An aspartate in a loop of the target, a DUF3887 domain-containing protein from Mycobacteriaceae, meets two tyrosines and an arginine of the starting nanobody.

Target sequence: MNTNPLPGAGELAGTVIADLAHGRWAEVSARFDDTMRDRLTDEGLAQAWAHIVGLAGAYESHGDTEAVRAGDFTTTNTPLSFEAGDFVARITFRDDRTVAGLYILDPLVAGSSSTSTTL

Starting nanobody (VHH): EVQLVESGGGVVQPGGSLRLSCAASGFTISKYFMYWYRQAAGIERELIASIYRYDVSLYVKSVKGRFTISRDNSENTMYLQMNSLRAEDTGLYYCAKRKRRKKKKVPKPGKVKLYWGQGTLVTVSS

A model of the two together, with the target as the first chain:
């Protein structure tokens, strides 16, 4: 069983976050696997990001990415700083470098919740 | 000089209601993420509700539908309305404010920095 994270996962996560923060929705969705494309349109992505900004104010910066292998996937977690507080971007990659999951989470809720990983 | 003062705890029968208050000073309550936690004897504090800008709120499953978090920005005070109380709701209730800081590393939940109040005791007992 491969226990190593996808090489370069941190750089991939940073690119996705930069594209989100700059409103480059098509660049974000271009990285989606088939399931993510069915789940989330460019318009839906724009609306989800606008909702996060509504909750937390303007985006400011991100910190260092942690990457962990989970079966056939690599899960990355990156702290995001907003005016009102911090969230965590959780971006899951397949070995072909496509995005299989994209969530922005309150670390207090994500760590204490057994069920919800979606804002 | 951030201070949080909880009040409103007491003894109630199962099925009863209580309203907790968290009076805030040293900051503007509407500008920060705010939380209610509770602690039963012998157990770590557990998050039960959170409130964000525009009063968007989240609840853990055990209290959803029974508890309501809110705040009155003119009074700089946060509230927790607790209905349909059960024995397992007994505990010390804390309000908490997120410390705003630039994060370099992903925090674990127990390492997220918070300001705490002193707590107010809720006892649900027949």
């Amino acid at each position: 069983m491969n226990t190593n994270p996808l090489p370069g996962a941190g750089e991939l996560a940073g690119t996705v976050i930069a594209d989100l923060a700059h409103g480059r929705w098509a660049e974000v969705s271009a990285r989606f696997d088939d399931t993510m494309r069915d789940r989330l349109t460019d318009e839906g992505l724009a609306q989800a990001w606008a909702h996060i900004v509504g909750l937390a104010g303007a985006y400011e910066s991100h910190g260092d990415t942690e990457a962990v292998r989970a079966g056939d996937f690599t899960t990355t977690n990156t702290p995001l700083s907003f005016e009102a507080g911090d969230f965590v971007a959780r971006i899951t990659f397949r070995d072909d470098r496509t995005v299989a999951g994209l969530y922005i989470l309150d670390p207090l809720v994500a760590g204490s919740s057994s069920t919800s990983t979606t804002l | 000089e951030v201070q949080l003062v909880e009040s409103g705890g007491g003894v109630v029968q199962p099925g009863g209601s209580l309203r907790l208050s968290c009076a805030a000073s040293g900051f503007t309550i509407s500008k920060y993420f705010m939380y209610w936690y509770r602690q039963a004897a012998g157990i770590e504090r557990e998050l039960i509700a959170s409130i964000y800008r525009y009063d968007v709120s989240l609840y853990v499953k055990s209290v959803k539908g029974r508890f309501t978090i809110s705040r009155d920005n003119s009074e700089n005070t946060m509230y927790l309305q607790m209905n349909s109380l059960r024995a397992e709701d007994t505990g010390l209730y804390y309000c908490a404010k997120r410390k705003r800081r630039k994060k370099k590393k992903v925090p674990k939940p127990g390492k997220v920095k918070l300001y705490w109040g002193q707590g107010t005791l809720v006892t649900v007992s027949s």

That aspartate is Asp106, with each chain numbered sequentially rather than by an antibody scheme. The site also includes the target's helix around Leu55 and its turn at Glu83 and Ala84. All structures and binding outcomes here are computed predictions, and none comes from an experiment. Each design makes a substitution in the incumbent, the best design so far.

Problem: What does F33L do in the binder's CDR1?

Solution: The design ranks worse than the incumbent. Phe33 rests against the target's Ala56, Ala84, Gly85 and Phe87, spanning helix and turn. With leucine the complex cannot be placed reliably, so the value of the flat ring is only an inference. Phe33 stays.

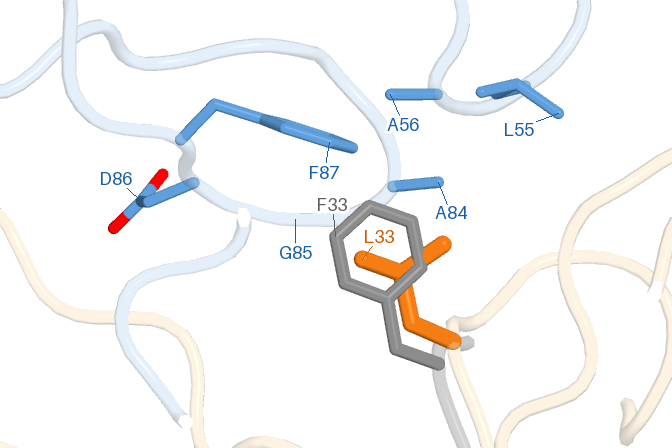
F33L is shown with the old side chain in gray, the new one in orange and target residues, including Ala56, Ala84 and Phe87, in blue. Here and below, any dashes link polar atoms that lie close in one sampled model; the description keeps to bonds found in a majority of the models.

Problem: How does V56Y in CDR2 fare?

Solution: Predicted affinity is about unchanged. Valine touches the target's Leu55, while tyrosine reaches His51 as well, and binder Arg101 gains a salt bridge to target Asp86. The added contacts bring no clear benefit in this design, and the incumbent stands.

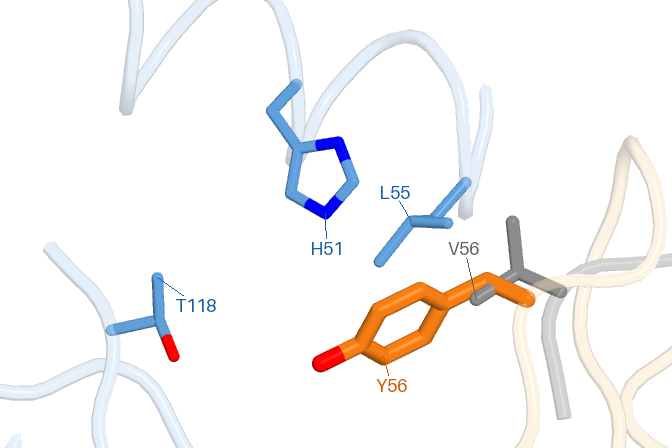
V56Y is shown with target His51, Leu55 and Thr118.

Problem: What follows from K105R in CDR3?

Solution: The design scores level with the incumbent. Lysine only grazes the target's Asp64 and Pro79, and arginine only grazes Pro79. Exchanging positive side chains at so marginal a position probably matters little, and Lys105 stays.

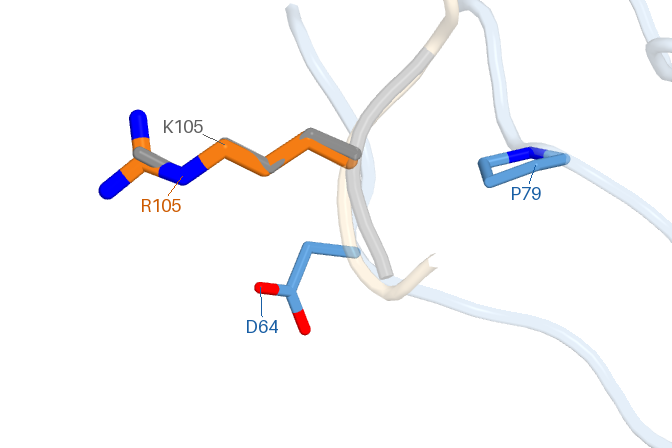
K105R appears beside target Asp64 and Pro79.

Problem: What is the effect of Y52I in CDR2?

Solution: The modelled interaction gets much weaker. Tyr52 lies against the target's Leu55, Phe87 and Asp106 and hydrogen-bonds to that aspartate. Isoleucine has neither ring nor hydroxyl, a plausible cause, although there is no dependable pose to inspect. Tyr52 is retained.

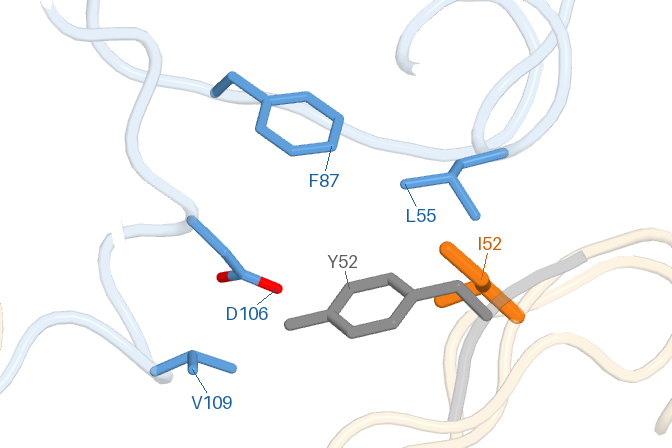
Y52I is drawn with target Leu55, Phe87, Asp106 and Val109.

Problem: How does Y54R in CDR2 compare?

Solution: It scores above the incumbent and takes its place. Both side chains sit against Gly54 in the target's helix, and binder Leu47 loses its contact with target Leu108, so the contacts do not explain the gain. A positive charge may suit this generally acidic target, but Arg54 shows no salt bridge.

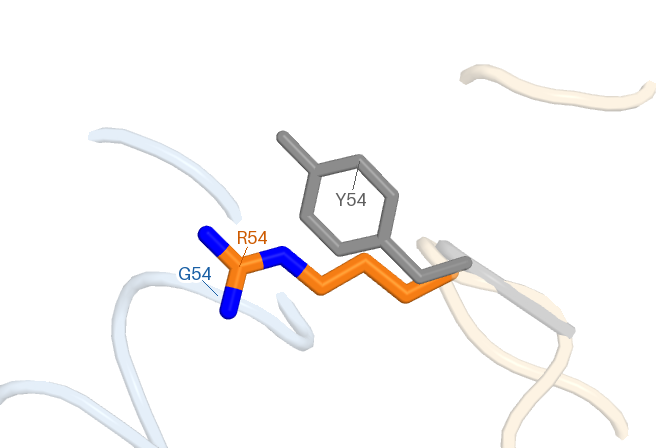
Y54R is shown next to target Gly54.

Problem: With Arg54 carried forward, what does L114I do in CDR3?

Solution: The ranking hardly moves. Leucine leans on the target's Leu108, which isoleucine only brushes, while binder Arg100 gains a hydrogen bond to the backbone of target Phe82. These changes may be minor or may cancel. Leu114 stays.

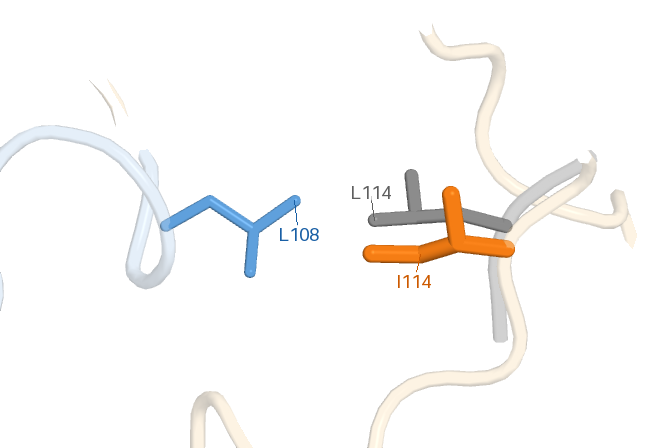
L114I appears with target Leu108.

Problem: What does V56Y do in the design that carries Arg54?

Solution: Predicted affinity rises, and Y54R+V56Y becomes the incumbent. As before, tyrosine keeps valine's contact with target Leu55 and extends along the helix to His51. The same substitution made no clear difference beside binder Tyr54, so its value seems to depend on that neighbour, though the contacts do not show how.

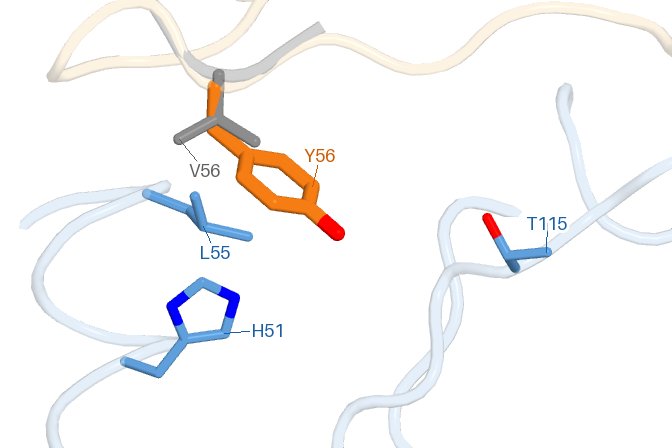
V56Y is drawn with target His51, Leu55 and Thr115.

Problem: What happens with F33V in CDR1?

Solution: The design scores far below the incumbent and is dropped. Valine still touches the target's Ala84 and Phe87 but no longer reaches Ala56 or Gly85. Binder Tyr32 picks up target Ala84, while binder Arg100 loses its hydrogen bond to the backbone of target Glu83. Together with F33L, this suggests that smaller aliphatic side chains cannot stand in for a broad ring here.

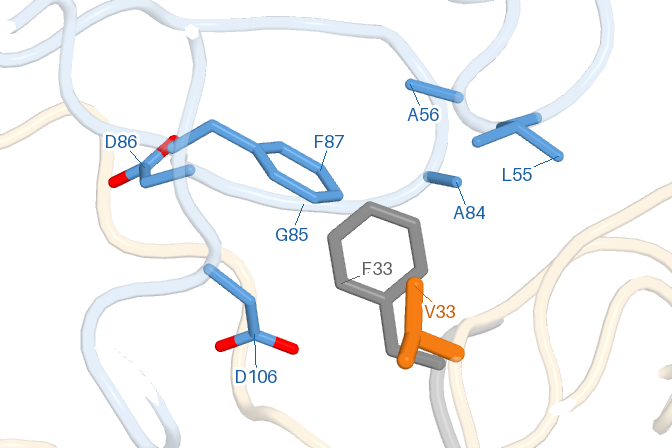
F33V is shown among target residues including Ala56, Ala84, Gly85 and Phe87.

Problem: How does V112I in CDR3 fare?

Solution: The modelled interaction stays about as strong. Isoleucine keeps valine's contact with the target's Leu108 and adds Pro107, while binder Val106 loses touch with target Thr78. There seems to be room for the extra carbon but little reward for it, and Val112 stays.

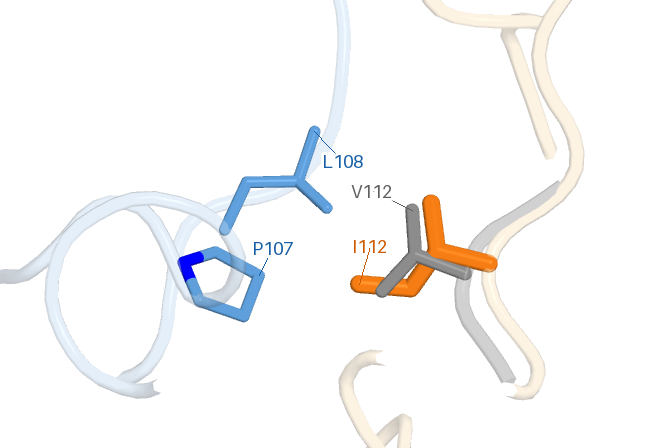
V112I appears beside target Pro107 and Leu108.

Problem: What does Y56S do in CDR2?

Solution: Predicted affinity falls. Tyrosine covers the target's His51 and Leu55, whereas serine scarcely reaches Leu55. Serine is probably too small and polar to cover this face of the helix, and a new contact between binder Arg53 and target Gly57 does not make up the difference. Tyr56 is kept.

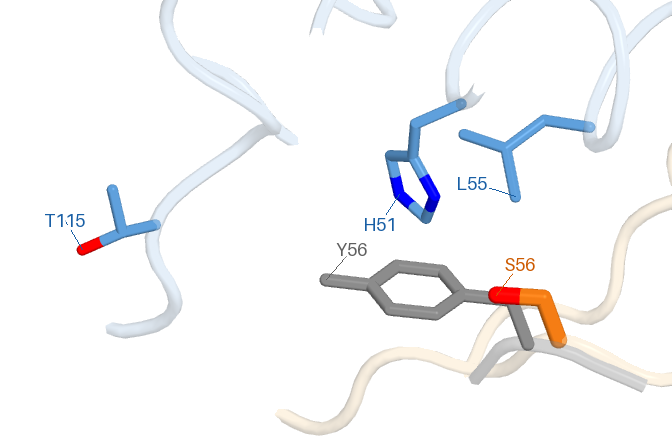
Y56S is shown with target His51, Leu55 and Thr115.

Problem: What comes of Y52R in CDR2?

Solution: The design ranks far worse. Arginine forms a salt bridge with the target's Asp106 but gives up tyrosine's packing against Leu55 and Phe87, and binder Tyr35 loses its packing on the aspartate. Since isoleucine also does poorly, the position appears to need both a ring for the nonpolar surface and a polar tip for the carboxylate. Tyr52 remains.

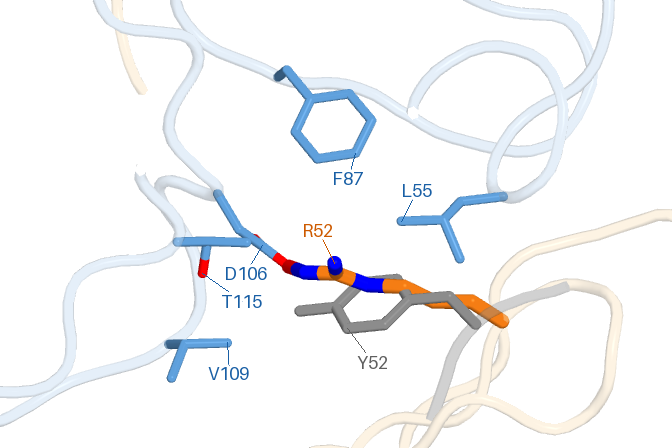
Y52R is drawn with target residues including Leu55, Phe87 and Asp106.

Problem: How does K105Y in CDR3 compare?

Solution: It scores about the same as the incumbent and is not adopted. Lysine here skims the target's Pro79, and tyrosine skims Asp64 and Pro79. Binder Lys108 gains a salt bridge to target Glu66 without evident benefit. With lysine, arginine and tyrosine ranking alike, binder position 105 probably contributes little.

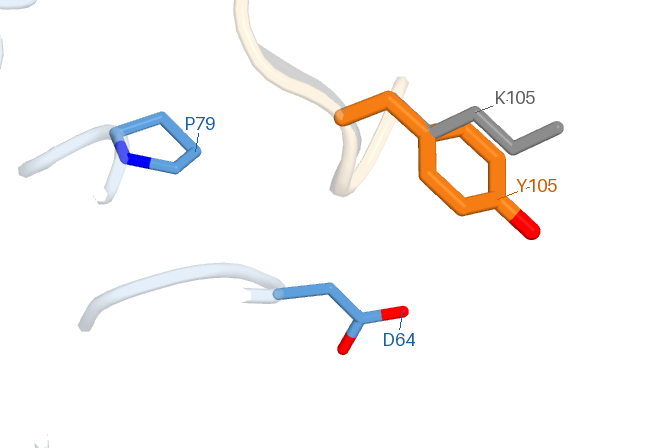
K105Y appears with target Asp64 and Pro79.

Problem: What is the effect of Y56R in CDR2?

Solution: Predicted affinity falls sharply, so Tyr56 stays. Arginine holds on to the target's Leu55 but not His51. Packing is also lost between binder Tyr35 and target Asp106, and between binder Leu47 and target Val109. A flexible, charged side chain here may unsettle the interface well beyond the helix.

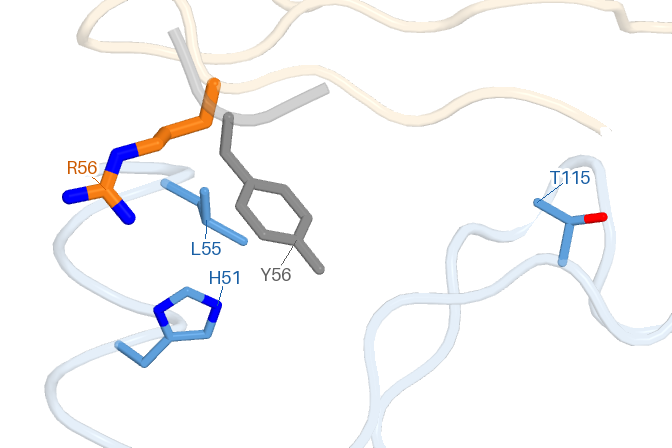
Y56R is shown beside target His51, Leu55 and Thr115.

Problem: What happens with Y56L at the same position?

Solution: This design scores far below the incumbent and is set aside. Leucine touches the target's Leu55 but misses His51, and the nanobody shifts. Binder Tyr32 and Phe33 gain contacts with target Ala84, but binder Tyr35 loses its hydrogen bond and packing with target Asp106. Both leucine and arginine disturb Tyr35, which may be why they cost more than the small serine.

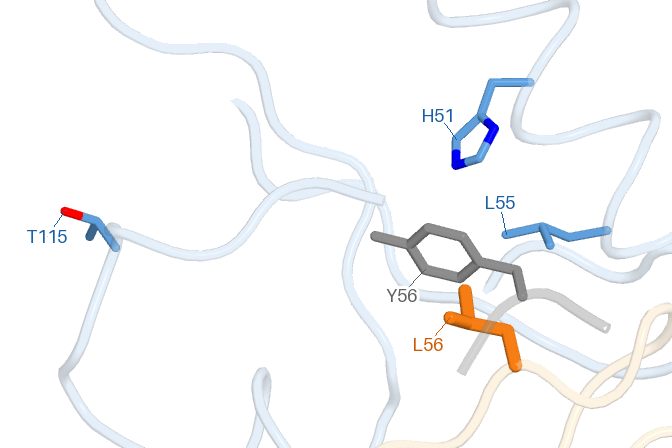
Y56L is drawn with target His51, Leu55 and Thr115.

Problem: How does L58F in CDR2 fare?

Solution: The modelled interaction gets far weaker. Leu58 nestles against the target's Val109 and Thr115. A larger, rigid ring may not fit beside that loop, but the variant's placement is too uncertain to confirm this. Leu58 is retained.

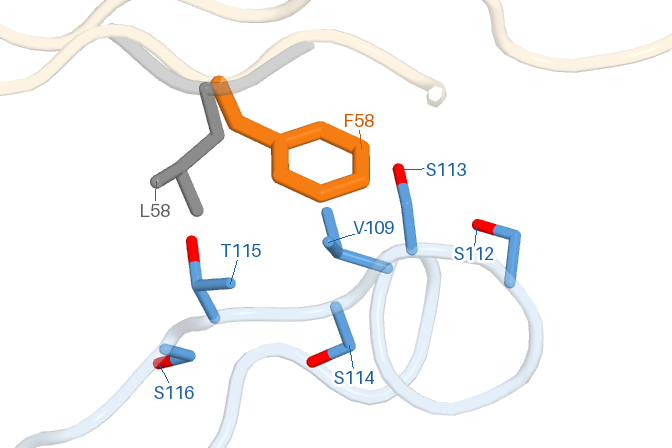
L58F is laid onto the earlier design's pose, with target Val109 and Ser112 through Ser116.

Problem: What does R53T do in CDR2?

Solution: It ranks far worse, and Arg53 stays. Arginine makes a backbone-to-backbone hydrogen bond with the target's Leu55, lies along Leu55, Ala56 and Ala84, and ends in a salt bridge with Glu83. Threonine touches target Leu55 and hydrogen-bonds to the helix backbone, but loses the other packing and the salt bridge. Length and charge probably both help arginine link helix and turn.

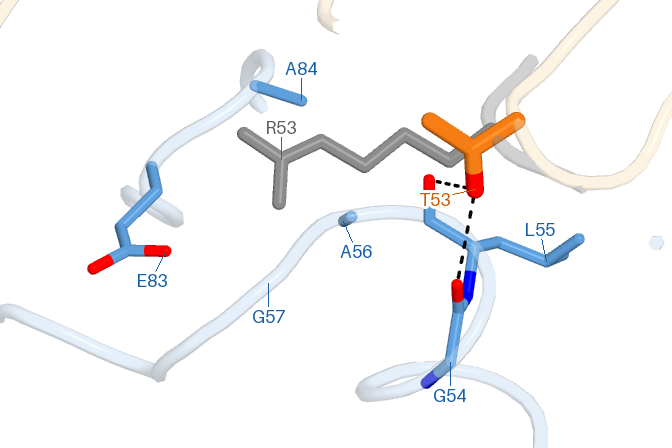
R53T is shown with target Gly54 through Gly57, Glu83 and Ala84.

Problem: What follows from R98Q in CDR3?

Solution: Predicted affinity rises greatly, and the design becomes the incumbent. Glutamine gives up arginine's salt bridge with target Asp106, keeps the hydrogen bond to the target's Asp86 backbone and the contact with Leu108, and adds packing on Gly85. The nanobody also repositions: its Tyr32 meets target Ala84, and its Phe33 forms a backbone hydrogen bond with that alanine. Binder Arg100 leaves the target's Glu60 and Glu83 and hydrogen-bonds to Ser81. The shorter, neutral side chain may allow a closer fit to the turn that outweighs the lost salt bridges.

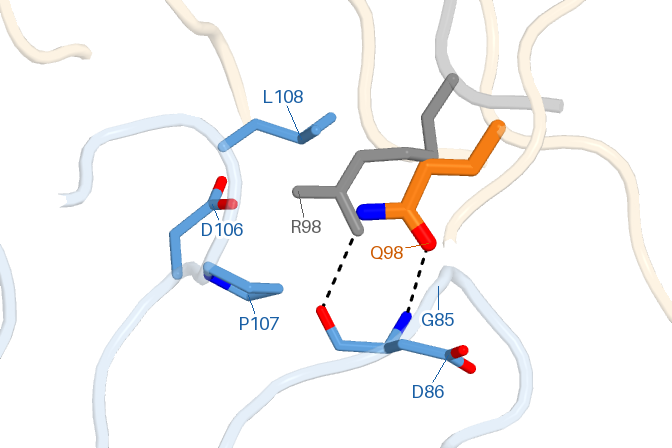
R98Q is drawn with target Gly85, Asp86, Asp106, Pro107 and Leu108.

The best design overall is Y54R+V56Y+R98Q. It ranks far better than the start, and its interface is predicted with confidence.

Its sequence: EVQLVESGGGVVQPGGSLRLSCAASGFTISKYFMYWYRQAAGIERELIASIYRRDYSLYVKSVKGRFTISRDNSENTMYLQMNSLRAEDTGLYYCAKQKRRKKKKVPKPGKVKLYWGQGTLVTVSS

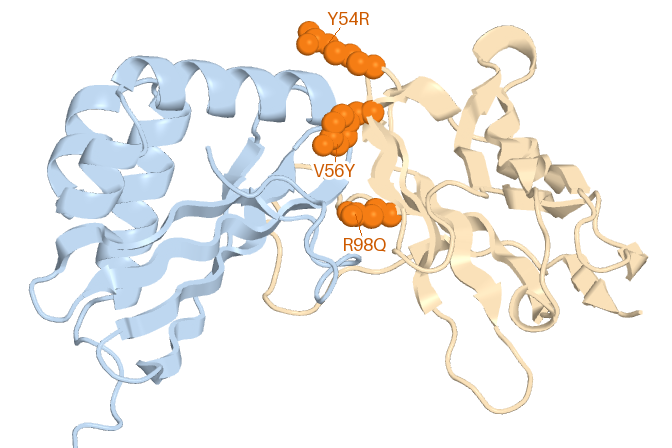
The whole final complex shows the target in pale blue, the binder in pale orange and the side chains that differ from the start as orange spheres.

Against this target, the predictions favor aromatic side chains at three binder positions: phenylalanine at 33 between helix and turn, tyrosine at 52 to join the target's Leu55 and Phe87 to Asp106, and tyrosine at 56 over the target's His51 and Leu55. That last preference appears alongside binder Arg54, itself favored over tyrosine. They also favor a long, positive arginine at binder position 53 to reach target Glu83, leucine at 58, and neutral glutamine at 98 beside the target's Gly85 and Asp86. Binder Tyr35 is never substituted, but its hold on target Asp106 looks worth preserving.

The substitutions tried at binder positions 105, 112 and 114 make little difference. The predictions argue against aliphatic replacements at 33, isoleucine or arginine at 52, threonine at 53, serine, leucine or arginine at 56, and phenylalanine at 58. They also caution against pursuing a salt bridge to target Asp106 for its own sake, since at both 52 and 98 a neutral, hydrogen-bonding side chain ranks far better than the arginine that makes one.